The target is the beta subunit of a C-deglycosylation enzyme from an unclassified Paracoccus, or possibly one domain of it: MMTNVLLEAQSLVARPDGLAIGLRLPWYRSLPLSVIQLDGLRIDGSDIPGEKLRFELNGKLRPLAEMADLTGEYWFVQDSLVLVADHAVAAGGEHEVDVTLSFYPPYIADFRRKSRGIARMKAN

The starting design is an 86-residue minibinder: NKHKLKKVNKLIKEIEDLMAKEEVDLKKLQKIYSKVDKIIKLVEGKAPPPDPGIDKYLEKLSNEEKKQYANFMKEEALELKKRLEQ

Predicted structure:
Amino acid sequence: MMTNVLLEAQSLVARPDGLAIGLRLPWYRSLPLSVIQLDGLRIDGSDIPGEKLRFELNGKLRPLAEMADLTGEYWFVQDSLVLVADHAVAAGGEHEVDVTLSFYPPYIADFRRKSRGIARMKAN
Amino acid sequence: NKHKLKKVNKLIKEIEDLMAKEEVDLKKLQKIYSKVDKIIKLVEGKAPPPDPGIDKYLEKLSNEEKKQYANFMKEEALELKKRLEQ
């Protein structure tokens, strides 16, 4: 669970509006959303541009670009953040998911932690 | 800087000792968490803010997940030590 935990196992879902994947914060403490940066998402080797990405947390689905402004909203270590991409996948299909994320704990100067999750999984 | 590094090395040794026990239970996990926070304070001069809900989350982890989380925290402590060595 904790080692290489960014990408949740078996979290790929085929949705009418694209695909969804579950992410867990790969830090030992909860962090505000404004210090999280999605570096990239690849599906089957194809880069998905950031403007095609949304995130779902705390019951709200929002464009990825809004994350940087959310200084008071936390991603708690117990919560899954659902990354939604405008990229269709067929239910039951197997796909390679490759996601990279950085964070900058505000209490550690000039510290960047980069985490990558890569796995093949079936779209539920 | 030498004084801070000595304190950080002691905290890392304590983390390693806690992890060497046959079982890493909730109390040990909480101690490790607190020691990483102390390392951050030594390195940066200020403590991280409170993290509400962390204790309830750690309590729900399986025994294997607790060991994995402890190892994760140790690795982060080692990265913080490297910052003092620069």

The site is mostly loops, including the target's N-terminus, P26 to S30, V77 and Q78, and P106 to F111, with R113 on a strand. The binder meets it with helices 2, 3 and 4 and the loop after helix 2. All structures and binding effects here are computed, not measured.

Each mutant is made from, and compared with, the best design so far. Residues belong to the binder unless marked as the target's.

Is P48→W + M73→E expected to keep, gain or lose binding?

Result: It is likely to lose a great deal. Loop residue P48 rested against target R29 and Y107, and M73 in helix 4 against target Y28, but the mutant cannot be placed reliably. Added bulk or a charge beside an aromatic ring could each be responsible.

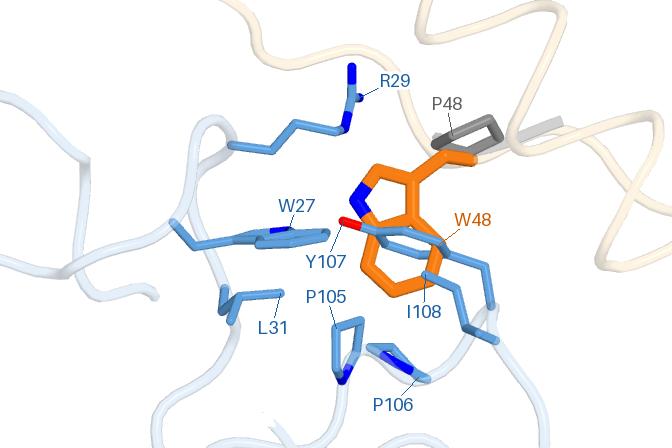
P48→W overlaid on the earlier pose near target R29 and Y107, with the old side chain gray, the new one orange and target residues blue. Throughout, dashed lines are the polar contacts of just the one model drawn; the text follows the consensus of the predictions, so the two can differ.

Could E79→F weaken the interaction?

Result: Unlikely; it is predicted to strengthen it, and the swap is kept. In helix 4, glutamate only grazed target R113, whereas phenylalanine lies against target I108, D110 and F111. The ring probably covers greasy surface that a carboxylate suits poorly.

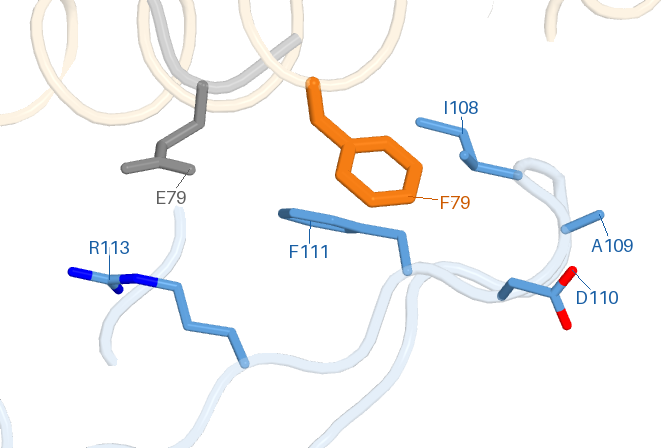
E79→F with target I108, D110, F111 and R113.

How does Y33→F change binding?

Result: It boosts predicted binding and is carried forward. This helix 2 ring still contacts target Y28 and R29 but gives up its hydrogen bond to the arginine. Perhaps that bond does not repay the cost of taking the hydroxyl out of water.

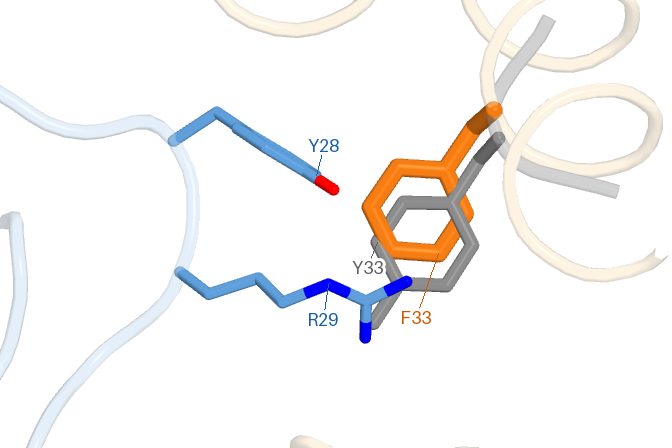
Y33→F with target Y28 and R29.

Is F33→Y + F72→E predicted to be the better binder?

Result: No, it is predicted far worse. Y33 touches only target R29. In helix 4, F72 nestled among target V5, P26, W27, Y28 and R113, while glutamate instead hydrogen-bonds to the backbone of target M1 and M2. Vacating that largely nonpolar patch may hurt, though the swaps are not separated here.

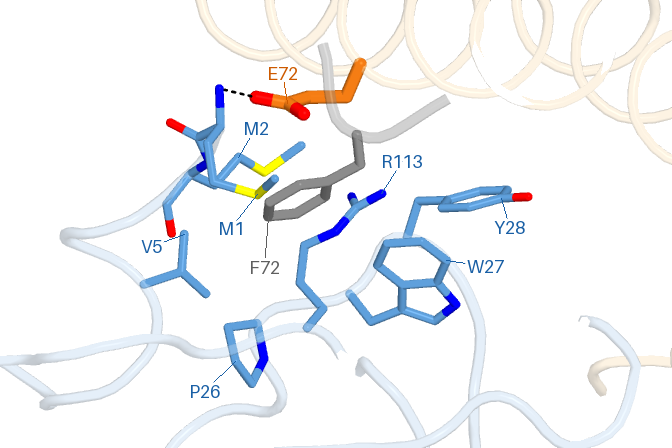
F72→E with target M1, M2, P26, W27 and Y28.

Should we expect E76→L to keep, gain or lose binding?

Result: It is likely to keep about the same binding, and is not adopted. Leucine in helix 4 retains contact with target W27 and Y28 but loses glutamate's hydrogen bonds to target Y28 and Y107. Nonpolar packing may offset the missing polar bonds.

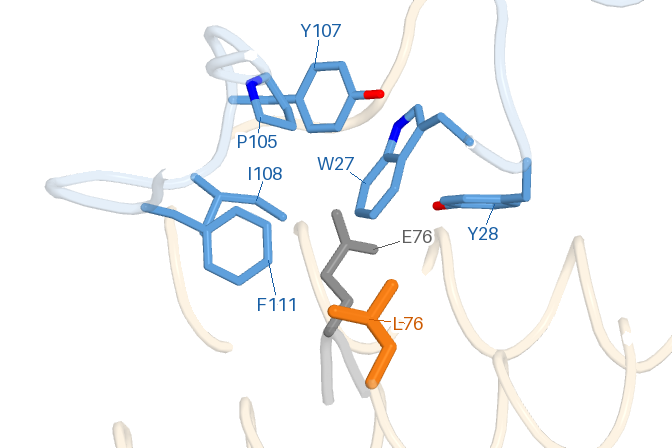
E76→L with target W27, Y28 and Y107.

Could A47→G weaken the interaction?

Result: Yes, it likely weakens it greatly. Alanine had no lasting target contact, and glycine only brushes target Y107, so direct contacts explain little. Glycine may loosen the loop that presents P48 and P49.

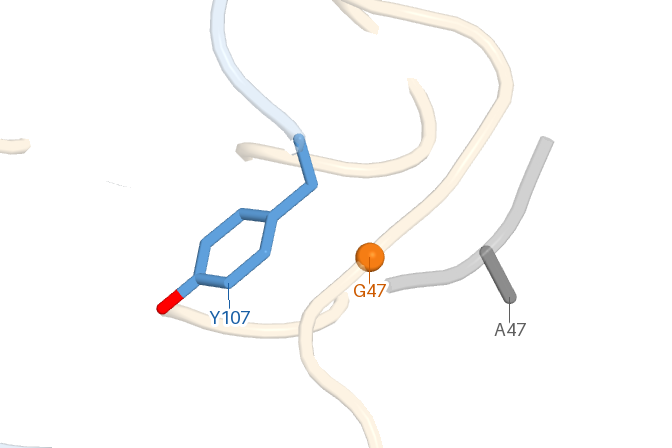
A47→G with target Y107.

What does E64→W do to binding?

Result: It erodes predicted binding. Neither side chain at this helix 4 position holds a steady contact with the target. F72 loses touch with target W27 and Y28, but the reason is unclear.

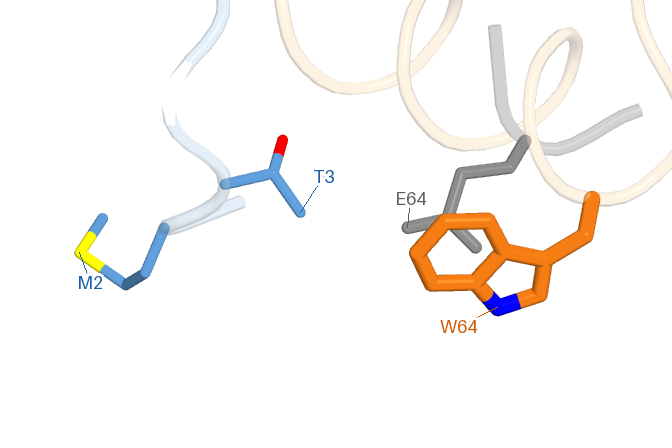
E64→W with target M2 and T3.

Is Q68→Y + Y69→W predicted to bind better?

Result: Yes, it is predicted better, and both helix 4 swaps stay. Q68 touched target V5, whereas Y68 runs along target M2 through V5. Y69 met target Y28, whereas W69 also reaches target V5, P26 and W27. The pose shifts, and D37 and I40 regain contact with target Y28. Broader rings plausibly cover more surface, but neither swap can be credited alone.

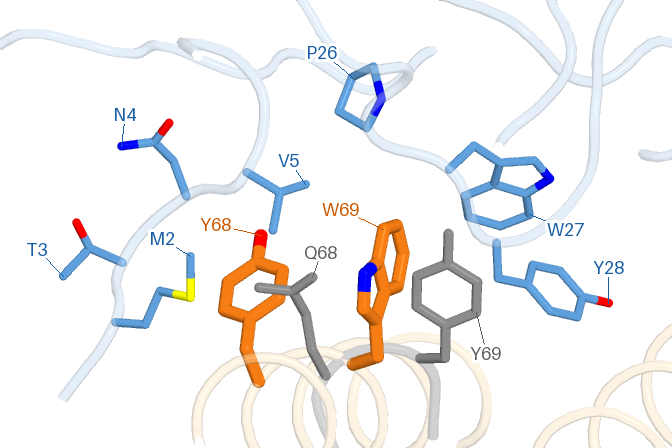
Q68→Y + Y69→W with target M2 to V5 and P26 to Y28.

Is F33→Y on its own expected to keep, gain or lose binding?

Result: It is likely to lose binding. The hydrogen bond to target R29 returns, yet V36, D37 and I40 all lose contact with target Y28. This agrees with the earlier comparison: the position seems to prefer its ring without a hydroxyl.

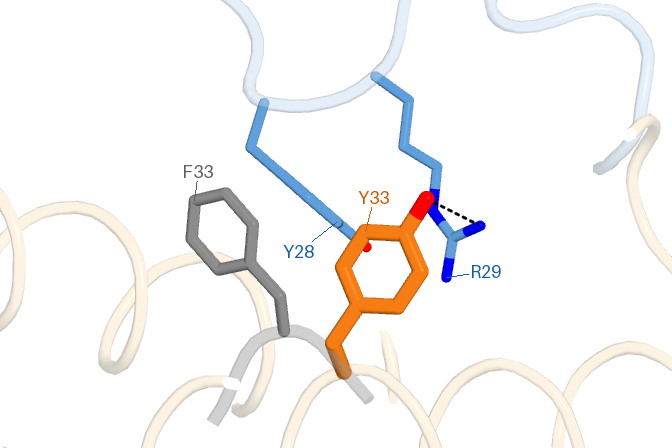
F33→Y with target Y28 and R29.

Could E65→D + F72→L weaken the interaction?

Result: Yes, a large loss is predicted. In helix 4, the shorter aspartate no longer reaches target M2. Leucine keeps phenylalanine's contact with target W27 and adds target Y28, but may fit them less well than a flat ring. Either swap could be the cause.

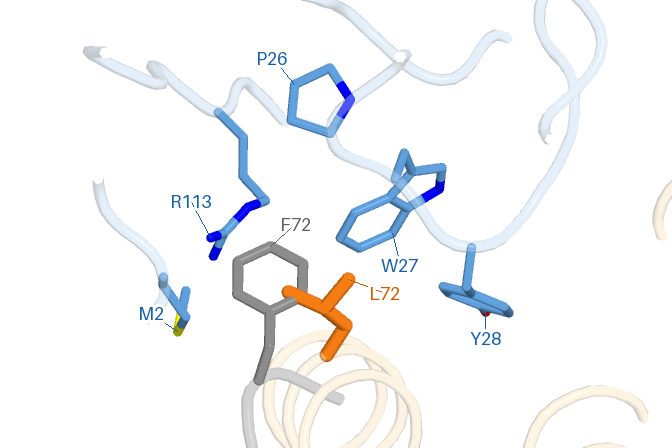
F72→L with target W27 and Y28.

How does F33→L + P49→L change binding?

Result: It sharply erodes predicted binding. L33 keeps target Y28 but loses target R29. In the loop, P49 touched target Y107, and leucine adds target Y74 and P106. That wider reach may not make up for losing an aromatic ring, proline's rigidity, or both.

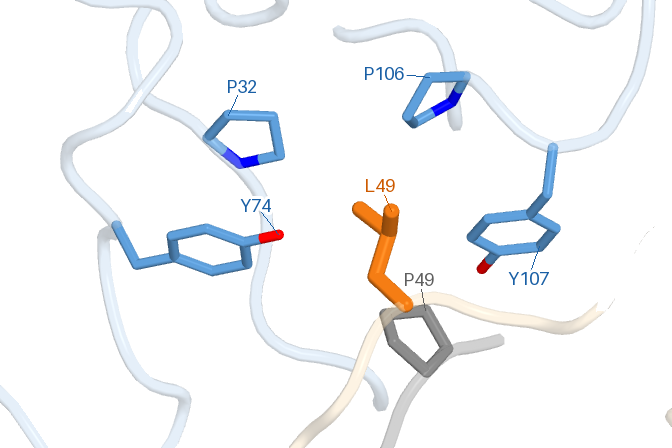
P49→L with target Y74, P106 and Y107.

Is E44→Q + D51→S predicted to be the better binder?

Result: No, it is predicted much worse. Q44 in helix 2 keeps a hydrogen bond to the backbone of target A109 and adds one to that of target Y107, but stops packing against target I108. In the loop, D51 hydrogen-bonded to target S30, while serine merely skims target R29. Losing that anchor may matter, though both swaps also remove a negative charge.

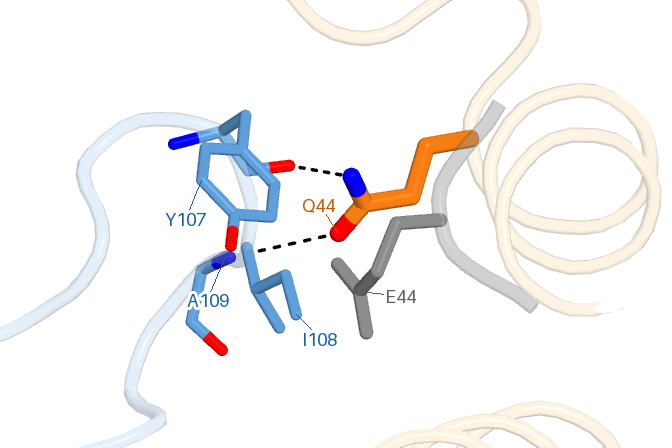
E44→Q with target Y107, I108 and A109.

Would K28→D + Y57→V be expected to keep, gain or lose binding?

Result: It is likely to lose binding. Position 28 in helix 2 makes no steady target contact either way. In helix 3, valine touches target V77 and Q78 just as tyrosine did. The smaller side chain or the charge reversal could matter, but the contacts do not settle it.

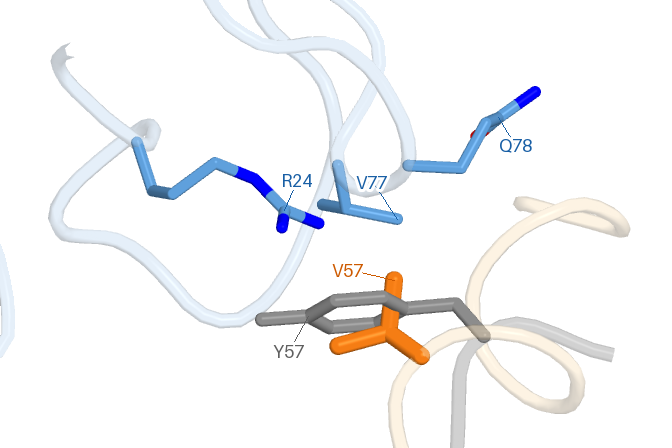
Y57→V with target R24, V77 and Q78.

Could M73→I weaken the interaction?

Result: Yes, it likely weakens it severely. Methionine lay against target W27 and Y28, while isoleucine reaches only the tyrosine. A long, flexible side chain probably fits beside these rings better than one branched near the backbone.

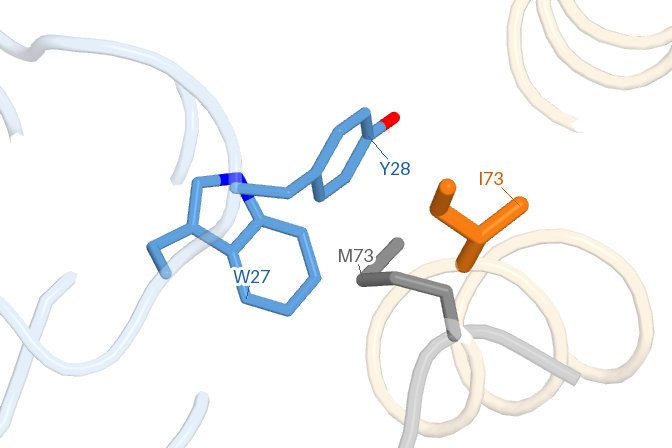
M73→I with target W27 and Y28.

What does N71→E do to binding?

Result: It leaves predicted binding about as is, and is not kept. Neither residue at this helix 4 position engages the target steadily, which probably explains why the added charge is tolerated.

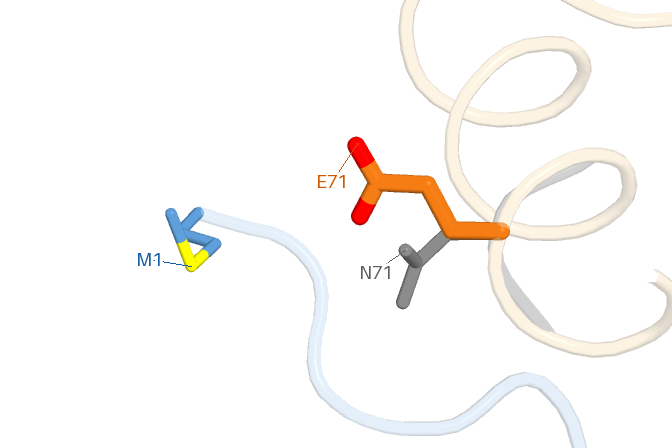
N71→E with target M1.

Is P48→Y predicted to be the better binder?

Result: No, it is predicted far worse. Tyrosine touches target R29 and Y107 as proline did, but V36, D37 and I40 lose target Y28. As may be true of tryptophan here, the bulky ring could disturb the loop's shape or the seating of helix 2.

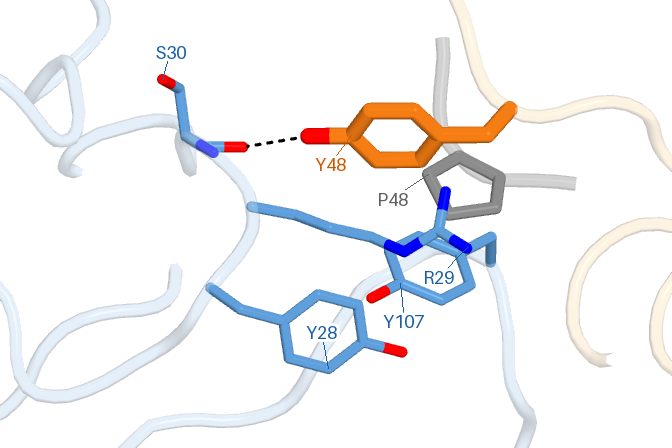
P48→Y with target Y28, R29 and Y107.

The best design overall carries Y33→F + Q68→Y + Y69→W + E79→F. It is predicted to bind far better than the start, with a confidently modelled interface: NKHKLKKVNKLIKEIEDLMAKEEVDLKKLQKIFSKVDKIIKLVEGKAPPPDPGIDKYLEKLSNEEKKYWANFMKEEALFLKKRLEQ

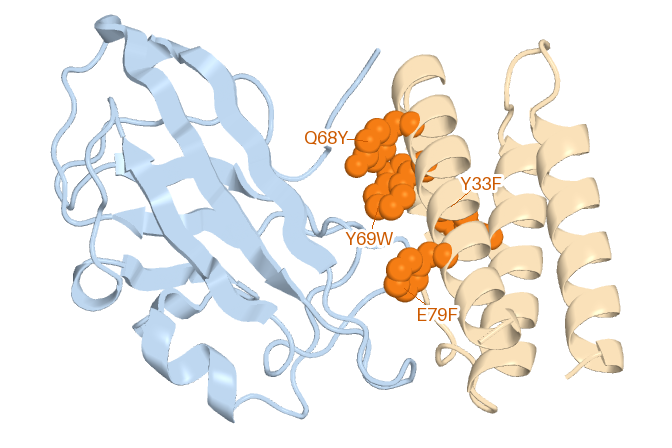
The whole final complex, with the target pale blue, the binder pale orange and the side chains changed from the start as orange spheres.

The predictions favor nonpolar and aromatic cover for the target's loops. Around target P26 to R29, that means phenylalanine at 33 and unbranched methionine at 73, alongside V36, I40 and probably an aromatic F72. Y68 and W69, favored as a pair, extend the cover to the target's N-terminus, and F79 covers target F111.

The favored design also retains polar anchors: D37 to target Y28 and R29, E44 and R83 to the backbone of target A109, and D51 to target S30. Position 76 accepts glutamate or leucine, at least before the pose shifts, and 71 tolerates a charge.

The predictions favor leaving A47, P48 and probably P49 intact, and avoiding glycine at 47, large rings at 48, a hydroxyl at 33, isoleucine at 73 and tryptophan at 64. An extra hydrogen bond or a wider reach does not by itself improve predicted binding, and several losing mutants pull helix 2 out of contact with target Y28.